User: The target is hydrogenase maturation factor HypA from Thermoplasmata: MHEFSVMSQIIDGLIEESKKWNAVKVEEVFLDLGDFTMLGEEQLKFSYEILSKDTILQGSTLTINHVKGTIECDCGFKGEMSPSEDSPHRIVPILECPKCRGPARIVNGRECTIKNLRLVVPDV

The starting antibody Fv, with its heavy chain (HC) and light chain (LC) each numbered sequentially, is: VH: EVQLQQSGPELVRPGASMKISCKASGYTFPNYEMNWVKQSHGKNLEWIGLILFNTGFTSYNQKFKGKATLTVDKSSSTAYMELLSLTSEDSAVYYCAREEYDFDTGEDSEYWGQGTTLTVSS VL: QAVVTQESALTTSPGETVTLTCRSSTGADALLSDANWVQEKPDHLFTGLIGGTSNRLPGVPARFSGSLIGDKAALTITGAQTEDEAIYFCALEYIPRMVFGGGTKLTVL

Computed backbone of the complex, before any changes:
């Protein structure tokens, strides 16, 4: 289950960052998730709930911000591409330019990164 | 290329315990998921459980709780499954299967061991 | 305790398109599940085909595709070949657990 393994790595990084700040609690975690990662939002949320137990992250909220997939082509096309809506898991469409059917390049949409943390730190 | 090498076939008596090893060779990512699978009668597959290499987190099929214990040895890139209190119903072929996700390409990779035949005889 | 159901056997011919299906007894939970497809050939040779419901694994021929059809996961072989004769298992993910289907024996005549 790759969402589970991906979230495990994210959580390791979150715990390390929280220790760096001497946090006593994590309140919120903000994750940017790109359209072209082929990672399911609901699967990531379930993985977070399970893997955050018995850590400083327990009881925190995970907020996932979607990053629109954008492509460009040598023909001059630049535009958005959306994943399919008829699957519980994201399905990445064929990356061909809709104008010329030549190869398209991904500009945005590969993100799976922590944007922000909201922490509680000691007064001292 | 990753290859999974399992320990050889075993013939054991009822009530014994045994440990199957699954050693990865080739390049390995530091964070991966190892699944364990039972194949009975040469056809049916049952998922036993998984272990996450980096944290030691385990998840078990309820049927195999108390029967199977999953562990890893990071230094040798080896995963283990211990089977307890063996009966003839534990006679099967057991597989390890490793799943990896490449953040650079977004691709999944899946590797299967060759299988370990366990025969429990009276 | 989800039960995952597959066709027990299917027969096709070289060049034909065949679709194997995989369904959960807990259909509503399938919207959160991910489907994986694995091929078993006679020497206990397991090859992963599809992960994440539709993601073709590296080295898998383009004739294999995964999709959702209604409440079922589907493996489609477009232009079946004689070497595609095998047993095909689906595995549905119910994080943090997984359930295998009973397998479909595909015969190519």
């Amino acid at each position: 289950m790759h969402e589970f393994s991906v979230m495990s790595q994210i959580i390791d990084g979150l715990i390390e960052e929280s220790k760096k700040w001497n946090a006593v609690k994590v309140e919120e975690v903000f994750l940017d998730l790109g359209d072209f990662t082929m990672l399911g939002e609901e699967q990531l949320k379930f993985s977070y709930e399970i893997l955050s137990k018995d850590t400083i992250l327990q009881g925190s909220t995970l907020t996932i911000n979607h990053v629109k997939g954008t492509i460009e082509c040598d023909c001059g096309f630049k535009g958005e591409m959306s994943p399919s809506e008829d699957s519980p898991h994201r399905i990445v469409p064929i990356l061909e330019c809709p104008k010329c059917r030549g190869p398209a390049r991904i500009v945005n949409g590969r993100e799976c990164t922590i944007k922000n943390l909201r922490l509680v730190v000691p007064d001292v | 290329e990753v290859q999974l090498q399992q320990s050889g076939p075993e013939l054991v008596r009822p009530g014994a315990s045994m440990k199957i090893s699954c050693k990865a060779s080739g390049y390995t990512f530091p964070n991966y998921e190892m699944n364990w699978v039972k194949q009975s009668h040469g056809k049916n597959l049952e998922w036993i459980g998984l272990i996450l290499f980096n944290t030691g987190f385990t998840s078990y099929n309820q049927k195999f709780k108390g029967k199977a214990t999953l562990t890893v040895d990071k230094s040798s890139s080896t995963a283990y499954m211990e089977l307890l209190s063996l009966t003839s119903e534990d006679s099967a072929v057991y597989y390890c299967a490793r799943e990896e996700y490449d953040f650079d390409t977004g691709e999944d990779s899946e590797y299967w061991g060759q299988g370990t035949t366990l025969t429990v005889s009276s | 305790q989800a039960v995952v159901t597959q066709e027990s056997a299917l027969t096709t011919s070289p060049g034909e398109t065949v679709t194997l299906t995989c369904r959960s007894s807990t259909g509503a939970d399938a919207l959160l599940s991910d489907a994986n497809w694995v091929q078993e050939k006679p020497d206990h040779l397991f090859t992963g085909l599809i992960g994440g419901t539709s993601n073709r694994l590296p080295g898998v021929p383009a004739r294999f595709s995964g999709s959702l059809i209604g409440d079922k996961a589907a493996l489609t072989i477009t232009g079946a070949q004689t070497e595609d004769e095998a047993i095909y298992f689906c595995a549905l993910e119910y994080i943090p657990r997984m359930v295998f289907g009973g397998g479909t024996k595909l015969t190519v005549l």

Expert: All structures and binding effects discussed here are computed, with none measured in the laboratory.

User: What verdict would you give aspartate in place of LC Gly52 for binding the target?

Expert: Neutral; predicted binding is about flat. The glycine, in CDR-L2, only grazes target His2 and His89. Aspartate rests against His2 and forms a salt bridge with target Arg90, but also sits near the negative charge of target Glu3. Contacts with target Met38, Leu39 and Ile91 disappear while others form at Met1, so gains and losses may cancel. The starting design remains the reference.

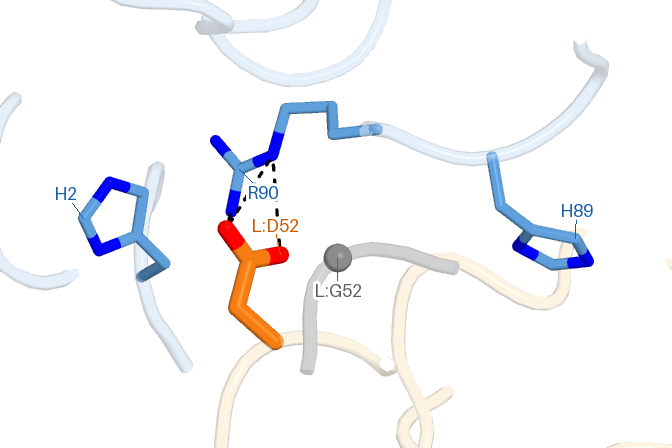
Aspartate in place of LC Gly52 near target His2, His89 and Arg90, with the old residue gray, the new one orange and target residues blue. In every panel, a dashed line is a polar contact in that particular model; the text counts only contacts that most of the models share.

User: I'm tempted to drop alanine in place of HC Tyr101 from the panel. Would that mean missing a better binder?

Expert: No, drop it; predicted binding declines sharply. This CDR-H3 tyrosine lies against target His2, Val6 and Leu39 and hydrogen-bonds to the backbone of Thr37. With alanine, no reliable bound arrangement emerges. A methyl group presumably cannot fill the space the ring occupies.

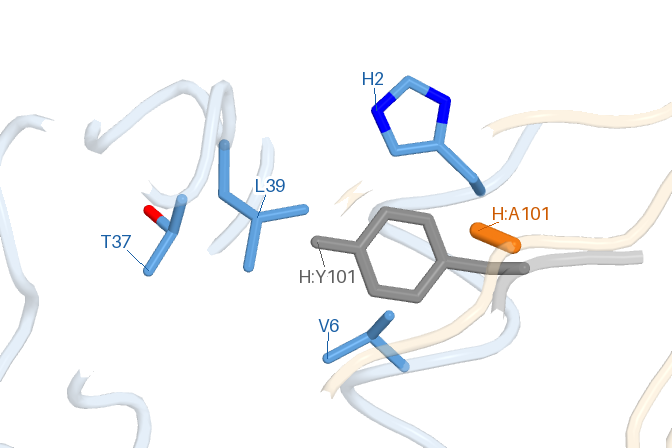
Alanine in place of HC Tyr101, overlaid on the reference pose with target His2, Val6, Thr37 and Leu39.

User: Does proline in place of LC Leu31 leave binding unchanged?

Expert: No, predicted binding goes up, and this becomes the reference. The leucine just brushes target Pro88, proline makes no lasting contact, and packing on target Leu39 and Ile91 is lost elsewhere. The contacts therefore don't explain the gain. Proline restricts the backbone and may hold CDR-L1 in a useful shape.

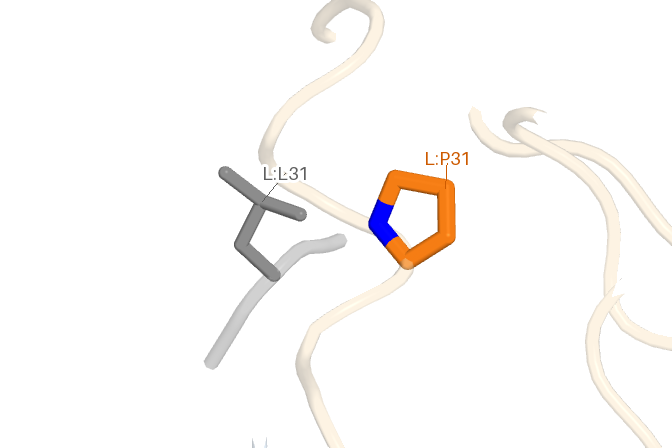
Proline in place of LC Leu31, with the old binder overlaid on the new pose and no target residue near enough to draw.

User: What verdict would you give tyrosine in place of HC Leu50 together with lysine in place of LC Ser54?

Expert: Strongly unfavourable; predicted binding falls a long way. In the reference, Leu50 in CDR-H2 meets target Met1, and Ser54 in CDR-L2 lightly touches target Ile91. The variant has no dependable pose. Tyrosine might crowd the target's N-terminus, or lysine might be repelled by target Arg90, but this round cannot separate the two.

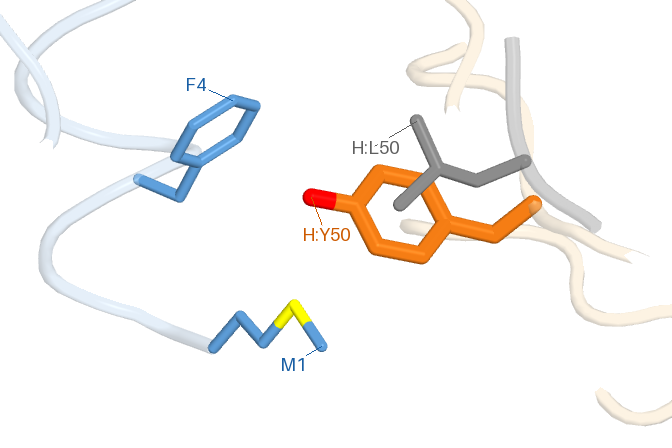
Tyrosine in place of HC Leu50, with target Met1 and Phe4.

User: Would I miss a better binder by dropping methionine in place of HC Leu50?

Expert: No, it is predicted to bind about the same. Leucine contacts target Met1, whereas methionine contacts target Phe4. One hydrophobic contact replaces another, suggesting that the position tolerates a flexible, nonpolar side chain of similar size. The reference keeps leucine.

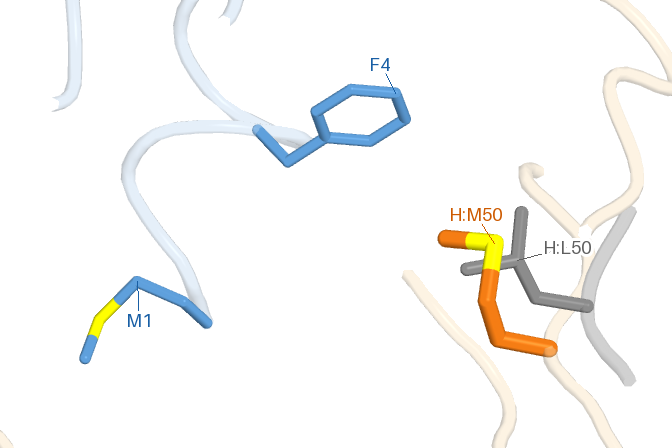
Methionine in place of HC Leu50, beside target Met1 and Phe4.

User: Does phenylalanine in place of HC Tyr101 leave binding unchanged?

Expert: No, predicted binding goes down, so tyrosine stays. Both rings sit against target His2 and Val6, but the reference's backbone hydrogen bond to target Gln9 is lost, and new packing elsewhere on target Met1 and Phe4 does not compensate. Chemically, only a hydroxyl is removed, so the ring's extra reach or polarity may help seat the loop.

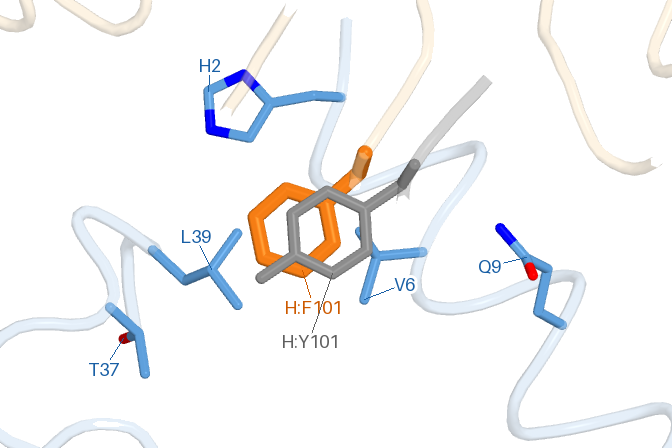
Phenylalanine in place of HC Tyr101, among target His2, Val6, Gln9, Thr37 and Leu39.

User: What is your verdict on tyrosine in place of LC Asp34 with threonine in place of LC Asn55?

Expert: Unfavourable; modelled binding goes down and the reference stands. Asp34 in CDR-L1 sits near the like charge of target Glu3. Tyrosine instead hydrogen-bonds to Glu3 and lies against target Gln43, His89 and Arg90. In CDR-L2, threonine trades asparagine's contact with target Met38 for Arg90 and Val92, including a hydrogen bond to the Arg90 backbone. These contacts look attractive and leave the decline unexplained: a busier interface need not be a better one.

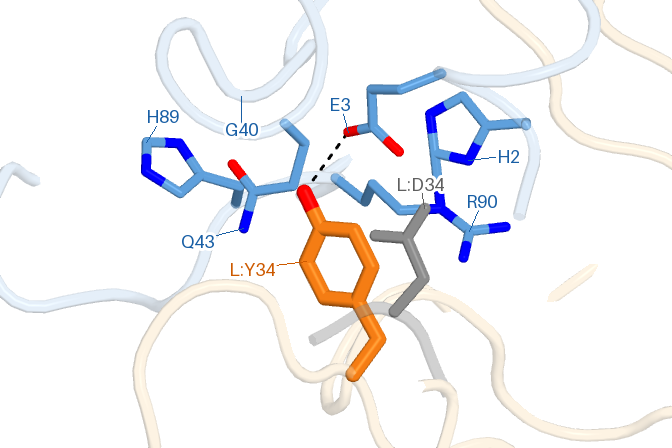
Tyrosine in place of LC Asp34, with target residues including Glu3, Gln43, His89 and Arg90.

User: I'm tempted to drop a variant with asparagine in place of HC Thr55, tryptophan in place of HC Tyr101 and threonine in place of LC Arg97. Would I miss a better binder?

Expert: Yes, keep it; it is predicted to bind better and becomes the reference. Asn55 in CDR-H2 hydrogen-bonds to target Ser8, where threonine had no stable contact. Trp101 lacks the bond to target Gln9 but keeps His2 and Val6 and reaches Leu39, as suits a larger ring. LC position 97 only skims target Met1 either way. Nearby, HC Phe103 shifts from target Val6 to Thr37 and gains a backbone hydrogen bond to Arg110. The credit belongs to the combination.

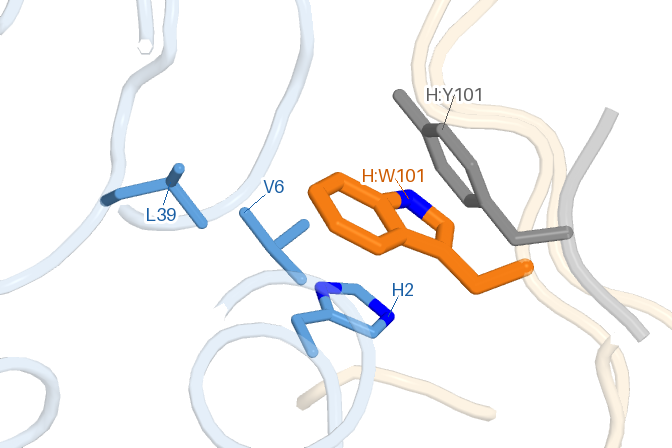
Tryptophan in place of HC Tyr101 near target His2, Val6 and Leu39, with the old binder overlaid on the new pose.

User: Do phenylalanine in place of HC Leu52 and glutamine in place of LC Glu93 leave binding unchanged?

Expert: No, predicted binding goes up, and both enter the reference. Phe52 retains leucine's contact with target Phe4 and extends along the helix to Ser8. Gln93 in CDR-L3 still lies against target Met1 and adds a hydrogen bond to its backbone, although HC Glu33 loses its hold there. A broader ring and one less negative charge near target Glu3 are both plausible benefits, but neither is isolated.

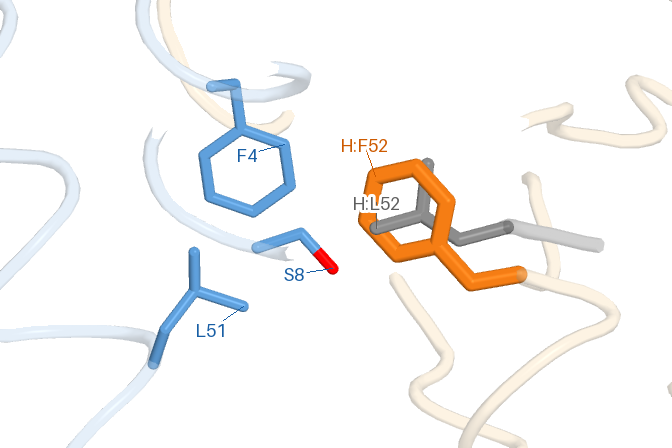
Phenylalanine in place of HC Leu52, with target Phe4, Ser8 and Leu51.

User: What verdict would you give tyrosine in place of HC Phe103, phenylalanine in place of LC Pro31 and serine in place of LC Leu32?

Expert: Strongly unfavourable; computed binding drops steeply. Phe103 covers target Val6, Thr37 and Cys112, while tyrosine keeps only Val6. Pro31, which by now nestles against target Glu42, Gln43 and Phe46, gives way to a ring that sits at Pro88 and His89 instead. Ser32 loses leucine's backbone hydrogen bond to Gln43. CDR-L1 seems to slip off that helix, though any of these mutations could contribute to the loss.

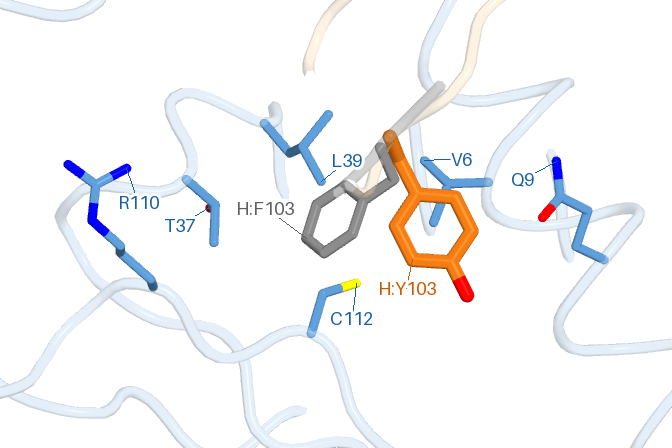
Tyrosine in place of HC Phe103, with target residues including Val6, Thr37 and Cys112.

User: Suppose I drop tyrosine in place of HC Phe52, combined with lysine in place of LC Ser33 and valine in place of LC Ser54. Am I missing a better binder?

Expert: No, drop it; predicted binding is far weaker. Tyr52 keeps target Phe4 but loses Ser8, and Val54 moves from target Ile91 to Arg90. Ser33 touches target Met1, hydrogen-bonds to Glu3 and uses its backbone to bond with His89 and Arg90; lysine makes only glancing contacts. A long, positive side chain may fit poorly in that spot beside Arg90, though it is not tested alone.

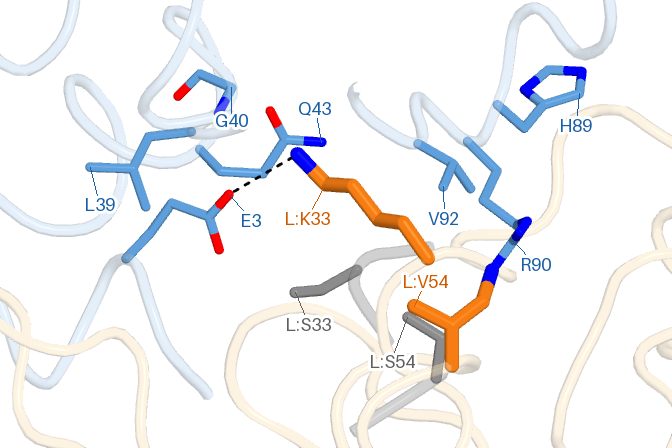
Lysine in place of LC Ser33 and valine in place of LC Ser54 near target Glu3, His89 and Arg90, with the old binder overlaid on the new pose.

User: Is binding unchanged with glutamate in place of HC Leu50, leucine in place of LC Gln93 and histidine in place of LC Ile95?

Expert: No, predicted binding goes down sharply, and no trustworthy pose is found. In the reference, Leu50 grazes target Met1, Gln93 bonds to its backbone, and Ile95 sits among target Met1, Phe4, Gln43 and Phe46. Together, the mutations put charged or polar groups by a largely hydrophobic patch and remove a hydrogen-bonding amide, which probably mismatches the surface.

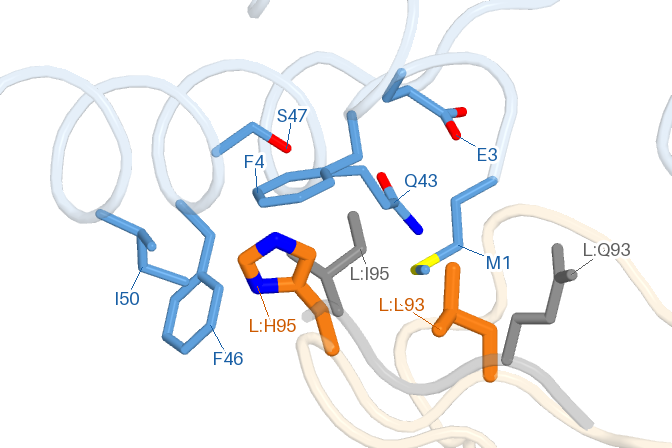
Histidine in place of LC Ile95 and leucine in place of LC Gln93, overlaid on the reference pose near target Met1, Phe4, Gln43 and Phe46.

User: What verdict would you give aspartate in place of HC Asn54 with methionine in place of LC Ala30?

Expert: Unfavourable; predicted binding goes down. Asn54 is only just in touch with target Asp12, and aspartate brings a like charge close to it. Met30 contacts target Phe46, as alanine already does. Elsewhere, target Arg90 loses its salt bridge with LC Asp34 and its contact with LC Thr53. Repulsion is a plausible cause, but methionine may share the blame.

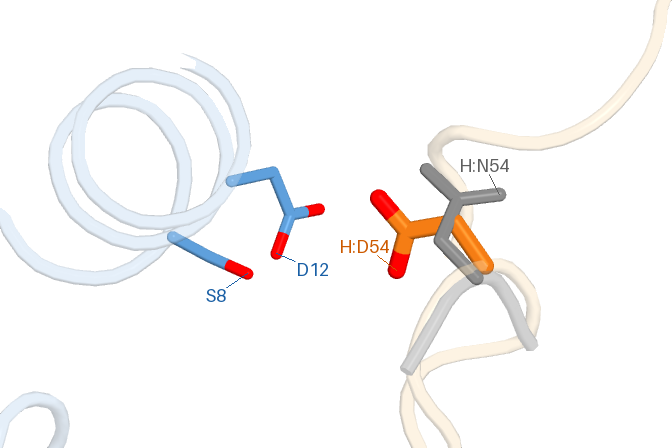
Aspartate in place of HC Asn54, beside target Ser8 and Asp12.

User: I'm tempted to drop valine in place of HC Phe52 with glutamate in place of LC Ser54. Would that cost me a better binder?

Expert: No, drop it; predicted binding declines. Valine still meets target Phe4 but no longer reaches Ser8. Glu54 exchanges target Ile91 for Val92, hydrogen-bonding to its backbone. Meanwhile HC Asn55 loses its bond to target Asp12, and CDR-L1 loses contacts with target Phe46 and His89. The new bond apparently cannot offset these losses.

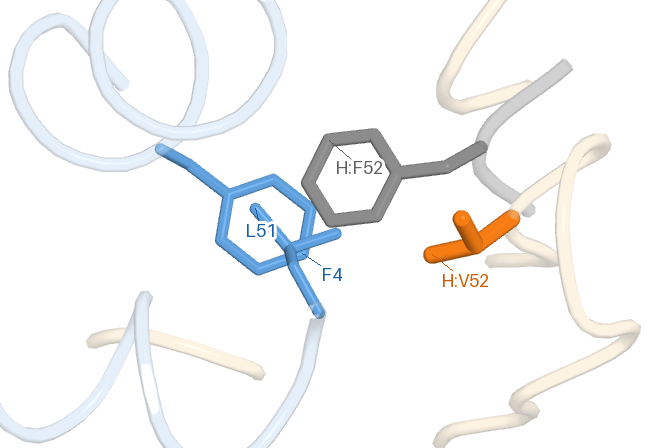
Valine in place of HC Phe52 near target Phe4 and Leu51, with the old binder overlaid on the new pose.

User: Which design is best overall, and what does this target want?

Expert: The best carries Phe52, Asn55 and Trp101 in HC, with Pro31, Gln93 and Thr97 in LC. It is predicted to bind far better than the starting design, with a confidently modelled interface: VH: EVQLQQSGPELVRPGASMKISCKASGYTFPNYEMNWVKQSHGKNLEWIGLIFFNNGFTSYNQKFKGKATLTVDKSSSTAYMELLSLTSEDSAVYYCAREEWDFDTGEDSEYWGQGTTLTVSS VL: QAVVTQESALTTSPGETVTLTCRSSTGADAPLSDANWVQEKPDHLFTGLIGGTSNRLPGVPARFSGSLIGDKAALTITGAQTEDEAIYFCALQYIPTMVFGGGTKLTVL

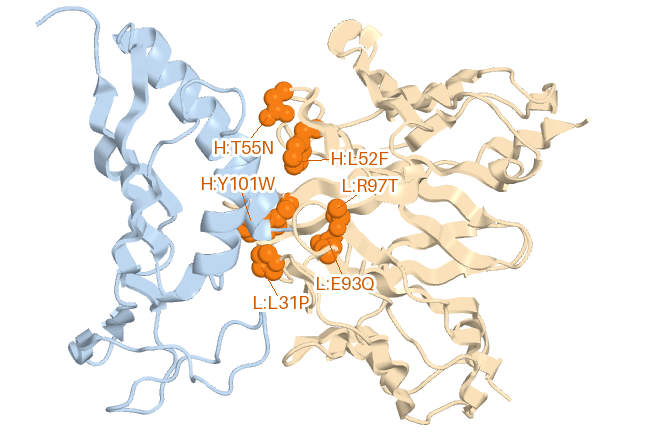
The whole final complex, with the target pale blue, the binder pale orange and side chains that differ from the start as orange spheres.

The predictions favour hydrophobic cover for the target's N-terminal helix and its neighbours. HC Phe52 and Phe57, with LC Ile95 and Pro96, surround target Phe4. HC position 101 wants a large aromatic over target His2 and Val6, tyrosine or the tryptophan of the best design, with HC Phe103 alongside. HC position 50 accepts leucine or methionine.

Around that core, they favour well-placed polar groups: HC Glu99 and LC Gln93 at the backbone of target Met1, HC Asp108 at His2, and neutral HC Asn55 at Asp12. In CDR-L1, they favour proline at 31 against the helix bearing target Gln43, a small serine at 33, and aspartate at 34 paired with target Arg90.

They argue against alanine or phenylalanine at HC 101. Less certainly, since these mutations come in combinations, avoid negative charge beside target Asp12, bulky replacements at LC 31, 33 and 34, and polar or charged side chains in the hydrophobic patch around target Met1 and Phe4.